# Designing a nanobody against a putative quinol monooxygenase

The target was a putative quinol monooxygenase from *Acholeplasma*.

Target sequence: MNKFSLFGKFTVQEGKRDSMVEILLEAASSMKNLLECEIYLVNTSKDEPNTVYVYEVWSNENAHQESLTLE

Starting nanobody, numbered sequentially along the chain: QVQLQESGGGLVQAGGSLRLSCATSTHDLNSYTMAWFRQAPGKEREFVAVLIIGGLSTDYANSVKNRFTISRDNAKNTVYLQMNSLKPEDTAVYYCAAVRRVPIRLTPSEFVNWGQGTQVTVSS

Backbone model:
Amino acid sequence: MNKFSLFGKFTVQEGKRDSMVEILLEAASSMKNLLECEIYLVNTSKDEPNTVYVYEVWSNENAHQESLTLE
Amino acid sequence: QVQLQESGGGLVQAGGSLRLSCATSTHDLNSYTMAWFRQAPGKEREFVAVLIIGGLSTDYANSVKNRFTISRDNAKNTVYLQMNSLKPEDTAVYYCAAVRRVPIRLTPSEFVNWGQGTQVTVSS
């Protein structure tokens, strides 16, 4: 039984990292209400001021796919 | 559901330029990640360019970097693809796509809303 995981790195325009993090944390908040979203992490590092990392783990790919239509 | 309609395709000589437009039905274009994909005959739909939510980031397929530019006009709720230095291998149907998320992958499966496409043909 395999989980569906995604890992992403985003390079944003200078000064825009907090805005990207805010958008991602809103998505994470919506996802915590879904049993199938097992992990949704947003990470930043002081050493990379224009970079955001996202790590997601879903019970299955279909659950992730269905989440894309959420408001 | 946001509705998307592409326009601006056509026939152009190699080395020429063309600008595609994607008219959207939303009043809040800033809340969408917008992308262009293309599909040549007998090939899978492939990523071309993306403009992440809020205009916070752009990215391009390696084959089009420095030749194509994605942009938007929020007042007109329209996304553009400026295509310069066109090559015969750019010949394809170009699709506009949208999703209300920051996509981890730049594949068609990450996008929810699609236009019907516009044909671009580049002659040698």

Nothing was measured in the laboratory; all structures and effects on binding were computed predictions.

## The CDR2 and CDR3 loops

The first variant changed Gly55 to Pro in CDR2 and Val112 to Asp in CDR3, and was predicted to be strongly deleterious. Gly55 had only grazed target Gln13, while Val112 had rested against target Leu68 and Thr69. The variant could not be placed reliably on the target, so its contacts were unknown. Proline may have restricted the loop, or a charge beside a leucine may have been costly. The starting design remained the running best.

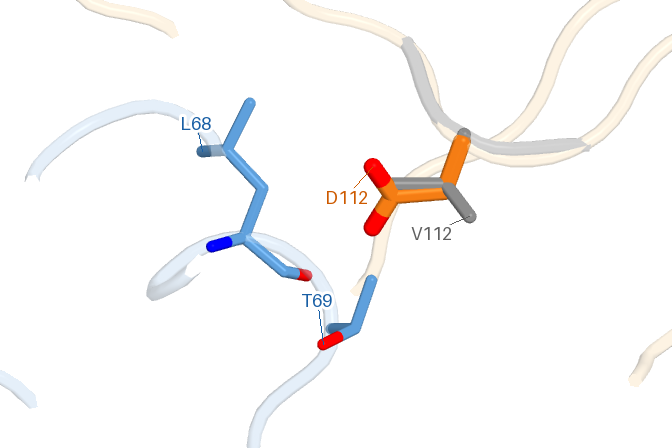
Val112 to Asp near target Leu68 and Thr69, with the variant laid onto the earlier design's pose and the old side chain gray, the new one orange and target residues blue. These views use one predicted model apiece and draw its polar contacts as dashes; the discussion ignores those that don't recur across predictions.

Changing Ile52 to Arg in CDR2 and Val112 to Asn was predicted to boost binding. Ile52 had lain against target Met20, whereas arginine reached target Phe10. Asn112 traded valine's packing for a hydrogen bond to the backbone of target Leu68. Elsewhere, binder Ile104 exchanged target Phe10 for Glu56, and binder Arg101 left target Leu68. Arginine can lie along an aromatic ring and an amide suits exposed backbone, so either mutation could have helped. Both were carried forward.

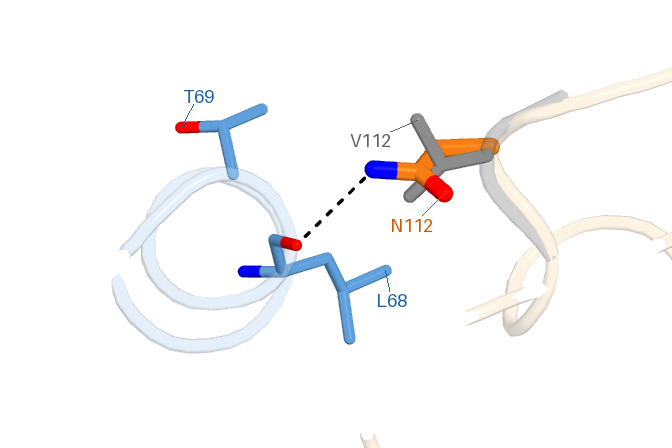
Val112 to Asn beside target Leu68 and Thr69.

With Ser57 to Gly in CDR2 and Pro103 to Phe in CDR3, the modelled interface deteriorated sharply. Ser57 had hydrogen-bonded to the backbone of target Thr11, and Pro103 had lightly touched target Phe10. No dependable binding geometry emerged for the variant. Losing the hydroxyl, loosening either loop or adding a bulky ring could each have been responsible, and the pair was discarded.

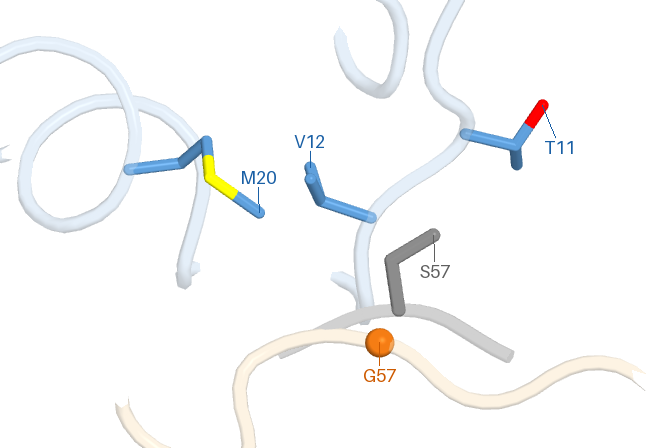
Ser57 to Gly near target Thr11, Val12 and Met20.

Two CDR3 mutations, Arg101 to Gln and Ser109 to Asn, were together expected to reduce affinity. Gln101 preserved the hydrogen bonds to the backbone of target Ser67 and Leu70 and added packing on Leu68, while position 109 kept its backbone bond to target Gln65. Binder Val102, however, lost target Met20. That indirect loss of nonpolar contact may have mattered, and neither mutation was kept.

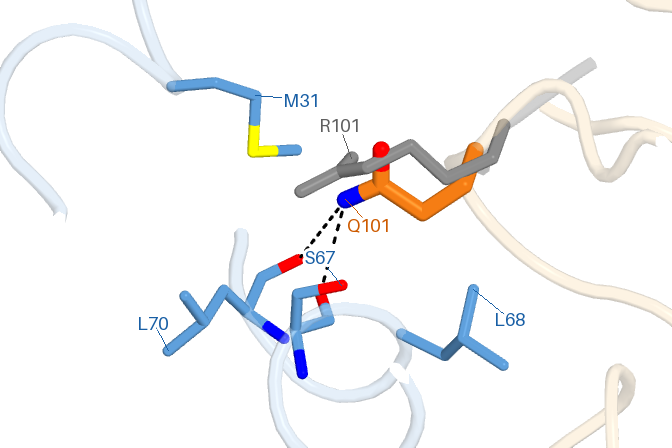
Arg101 to Gln among target Met31, Ser67, Leu68 and Leu70.

Ile53 to Val in CDR2, combined with Asn112 to His, was predicted to be neutral. The shorter valine still reached target Ile23. Histidine gave up the bond to the backbone of target Leu68 but leaned on Thr69, and binder Arg101 regained target Leu68. The new packing may have offset the lost bond. The running best was unchanged.

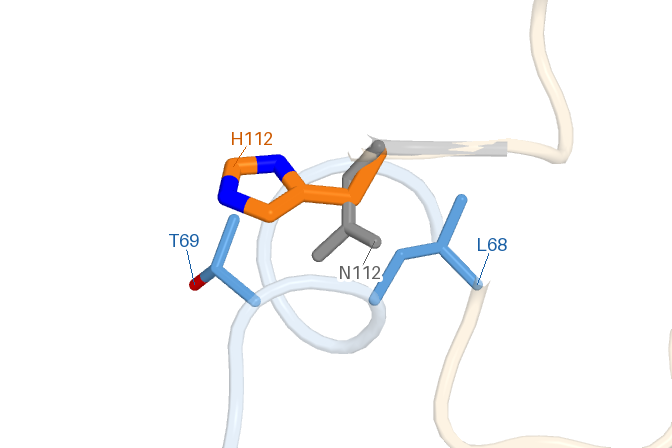
Asn112 to His beside target Leu68 and Thr69.

## CDR2 and the target's surface from Phe10 to Ile23

For Arg52 to Tyr with Gly55 to Asn, the predicted effect was strongly negative. Tyrosine still met target Phe10, but Asn55 lost the backbone hydrogen bond that glycine made to target Gln13 in the running best. In CDR3, Arg101 lost its bond to target Leu70 and Arg105 left target Phe4, although packing appeared on target Met31 and Leu68. Glycine may have allowed a backbone shape less accessible to asparagine, but tyrosine's share could not be separated. The variant was dropped.

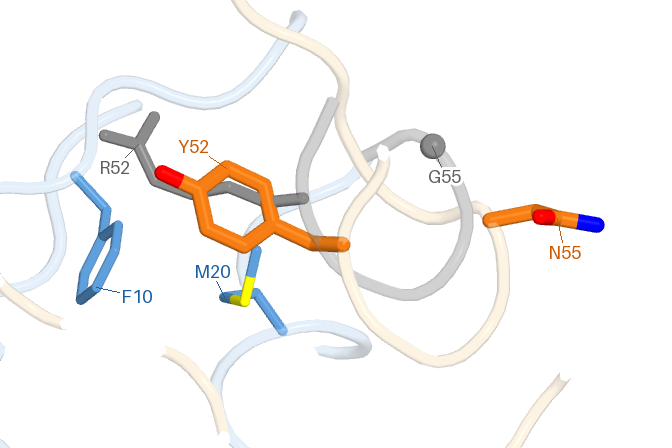
Arg52 to Tyr and Gly55 to Asn, with target Phe10 and Met20.

The next variant, Thr58 to Ile in CDR2 with Leu106 to Asn in CDR3, was predicted to be beneficial. Neither original residue had a persistent target contact. Afterwards, Ile58 merely brushed target Thr11 and Gln13, and Asn106 still had no steady partner. Binder Asn112 gained packing on target Leu68, while binder Arg105 lost target Phe4 and its salt bridge to target Glu61. These contacts did not readily explain the gain. Both mutations entered the running best.

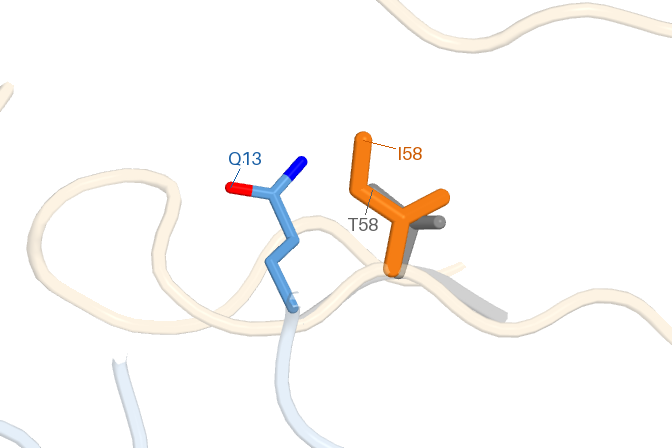
Thr58 to Ile near target Gln13.

On its own, Gly54 to Asn in CDR2 was expected to leave affinity about the same. Glycine had made no lasting contact, and asparagine only skimmed target Ile23. There appeared to be room for this side chain but little for it to do, so glycine stayed.

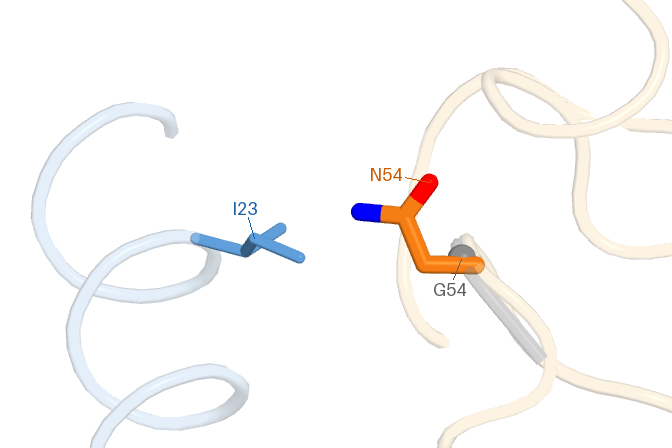
Gly54 to Asn near target Ile23.

## CDR3 and the strand around target Leu6

When Arg105 was changed to Leu in CDR3, the modelled interface improved. Both side chains packed against target Leu6, on a β-strand. Arginine had already lost its salt bridge to target Glu61, so leucine plausibly offered a better nonpolar match without an unpaired charge. As the only mutation, Leu105 could be credited with the gain, and it was carried forward.

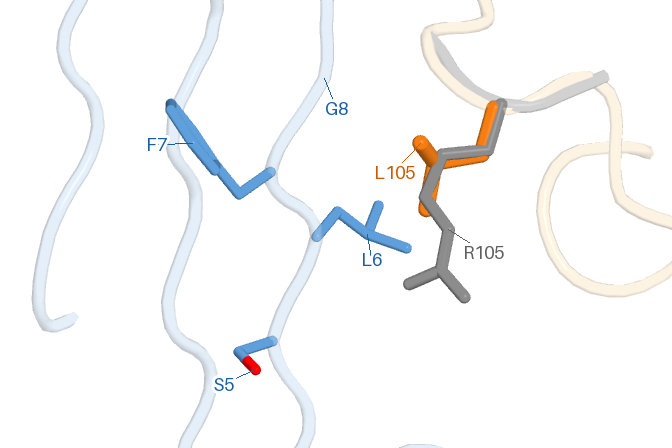
Arg105 to Leu beside target Ser5, Leu6, Phe7 and Gly8.

Leu105 to Ser together with Asn112 to Pro was predicted to diminish binding. The small, polar serine no longer held target Leu6. Proline lay against target Leu68 and Thr69 but could not replace asparagine's hydrogen bond to the Leu68 backbone. Either loss could have accounted for the result, and the running best stood.

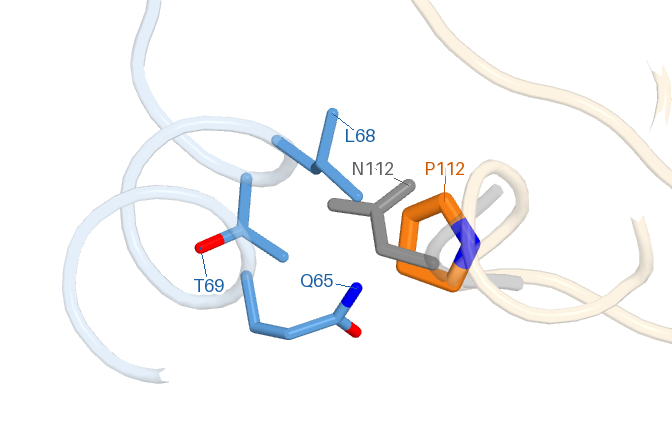
Asn112 to Pro near target Gln65, Leu68 and Thr69.

A variant carrying Leu56 to Ile in CDR2 and Ile104 to Phe in CDR3 was expected to reduce affinity greatly. Binder Leu56 had paired its backbone with that of target Gln13 and covered Lys16, Ser19 and Met20 on a target helix. Binder Ile104 had nestled against the target's strand residues Gly8, Val54 and Glu56. The variant yielded no trustworthy complex and was set aside. Both replacements were hydrophobic, which suggested that branching or size mattered at one site or both.

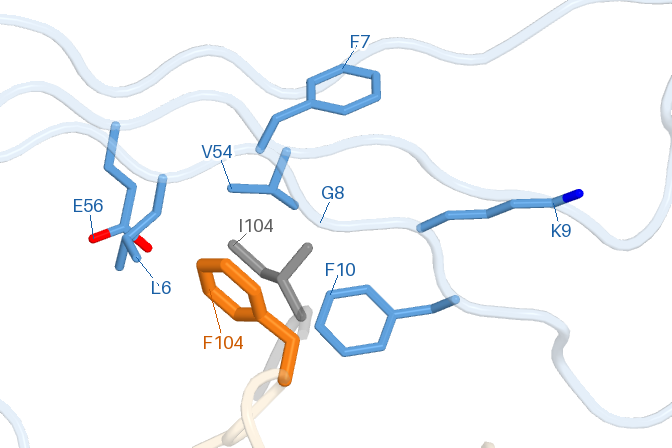
Ile104 to Phe among target residues including Gly8, Phe10, Val54 and Glu56.

## The target's C-terminal segment and the Phe10 patch

Mutating Arg100 to Gly in CDR3 had a negative predicted effect. Arginine had formed a salt bridge with target Glu71, and glycine put no stable contact in its place. The charge pair therefore seemed useful, although added loop flexibility could also have contributed. Arg100 was retained.

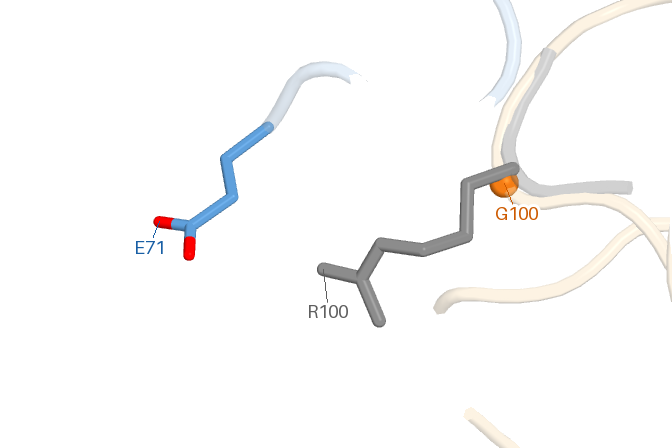
Arg100 to Gly near target Glu71.

Reverting Arg52 to Ile and Leu105 to Arg was predicted to be highly deleterious. Arg52 by now spanned target Phe10 and Met20, whereas isoleucine reached only Met20. Position 105 still met target Leu6. Binder Ile104 shifted from target Gly8 to Phe7 and Phe10, and binder Asn112 lost its packing on target Leu68. Undoing the favorable Leu105 probably explained part of the decline, and its size suggested a further cost at position 52. Neither reversion was kept.

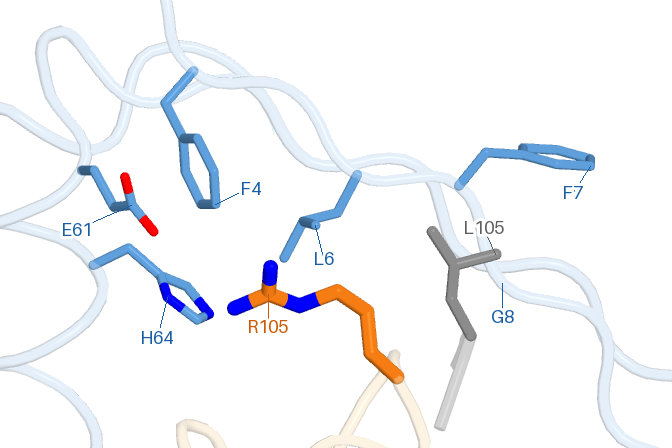
Leu105 to Arg among target residues including Phe4, Leu6, Glu61 and His64.

The single CDR3 mutation Val99 to Ile was predicted to diminish binding markedly. Both residues touched target Leu68, but with isoleucine present, binder Asn112 no longer packed there. The extra carbon may have crowded a shared surface, although so small a change in contacts did not fully explain so large an effect. Valine stayed.

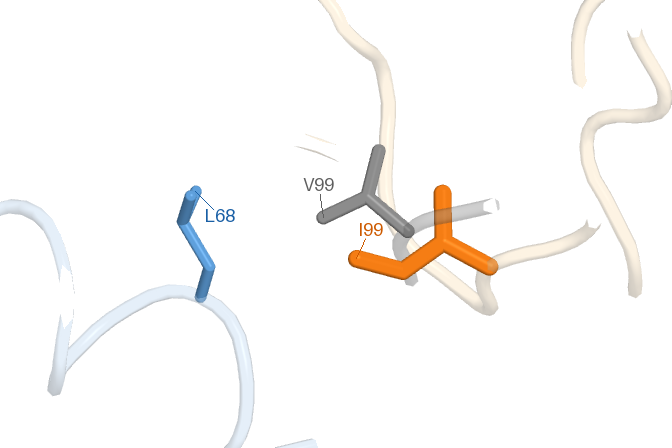
Val99 to Ile beside target Leu68.

After Gly55 to Asn and Arg101 to Ile, the modelled interface deteriorated severely. Asn55 again lacked the backbone bond to target Gln13. Ile101 rested on target Leu68, but its nonpolar side chain could not bond to the backbone of Ser67 and Leu70. Binder Ile53 lost target Ile23, and binder Val99 and Asn112 lost their packing on target Leu68. A new hydrogen bond from binder Asp59 to target Thr11 apparently did not compensate, and the pair was rejected.

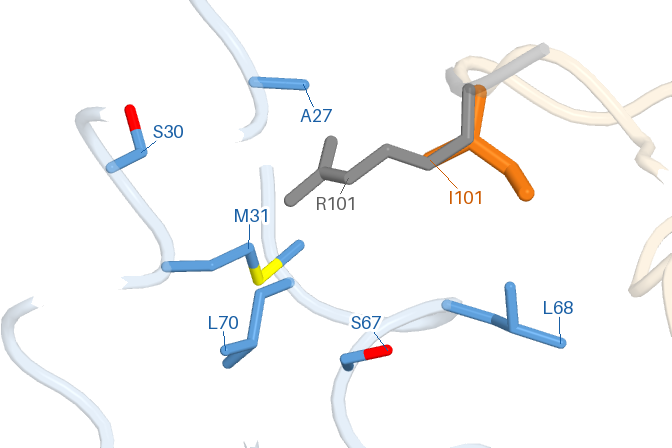
Arg101 to Ile among target residues including Met31, Ser67, Leu68 and Leu70.

Pairing Arg52 to Ile with Leu105 to Met was expected to reduce affinity steeply. The direct partners survived: target Phe10 and Met20 for position 52, and target Leu6 for position 105. Yet binder Ile104 again moved from target Gly8 to Phe7 and Phe10, and binder Asn112 again lost its packing on target Leu68. This repetition hinted that Arg52 helped position CDR3, though both variants showing it also lacked Leu105. The running best was retained.

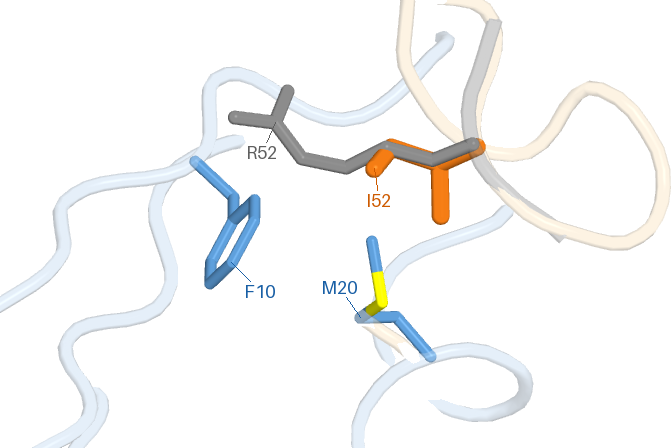
Arg52 to Ile beside target Phe10 and Met20.

## The complete interface

The best design overall carried Ile52 to Arg, Thr58 to Ile, Arg105 to Leu, Leu106 to Asn and Val112 to Asn. It was predicted to bind far better than the starting nanobody, and its interface was modelled with confidence.

Final sequence: QVQLQESGGGLVQAGGSLRLSCATSTHDLNSYTMAWFRQAPGKEREFVAVLRIGGLSIDYANSVKNRFTISRDNAKNTVYLQMNSLKPEDTAVYYCAAVRRVPILNTPSEFNNWGQGTQVTVSS

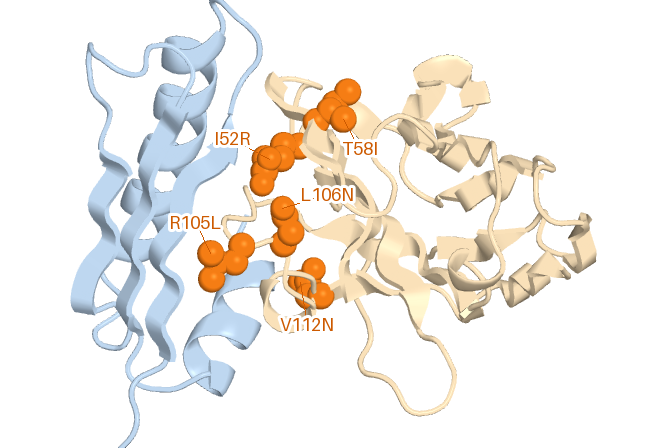
The final complex, with the target pale blue, the binder pale orange and the side chains that differ from the start as orange spheres.

The predictions favored a closely fitted nonpolar center. In CDR3, this meant Val102 against target Phe10, Met20 and Leu24, Ile104 against target Gly8, Val54 and Glu56, Val99 against target Leu68, and leucine rather than arginine at 105 against target Leu6. In CDR2, Ile53 and Leu56 covered the target helix from Lys16 to Ile23, while the long Arg52 spanned target Phe10 and Met20.

Around that center, the predictions favored polar contacts, many of them to the target's backbone: binder Ser57 to Thr11, binder Arg101 to Ser67 and Leu70, and binder Asn112 to Leu68. The main chain of binder Gly55 and Leu56 held target Gln13, and a positive side chain at binder position 100 paired with target Glu71.

The clearest changes to avoid, each tested alone, were enlarging binder Val99 to isoleucine and removing the Arg100 side chain. Paired mutations argued less directly against replacing binder Arg52 or Gly55, giving up the hydrogen-bonding groups at 57 and 101, placing aspartate at 112, or putting phenylalanine at 103 or 104.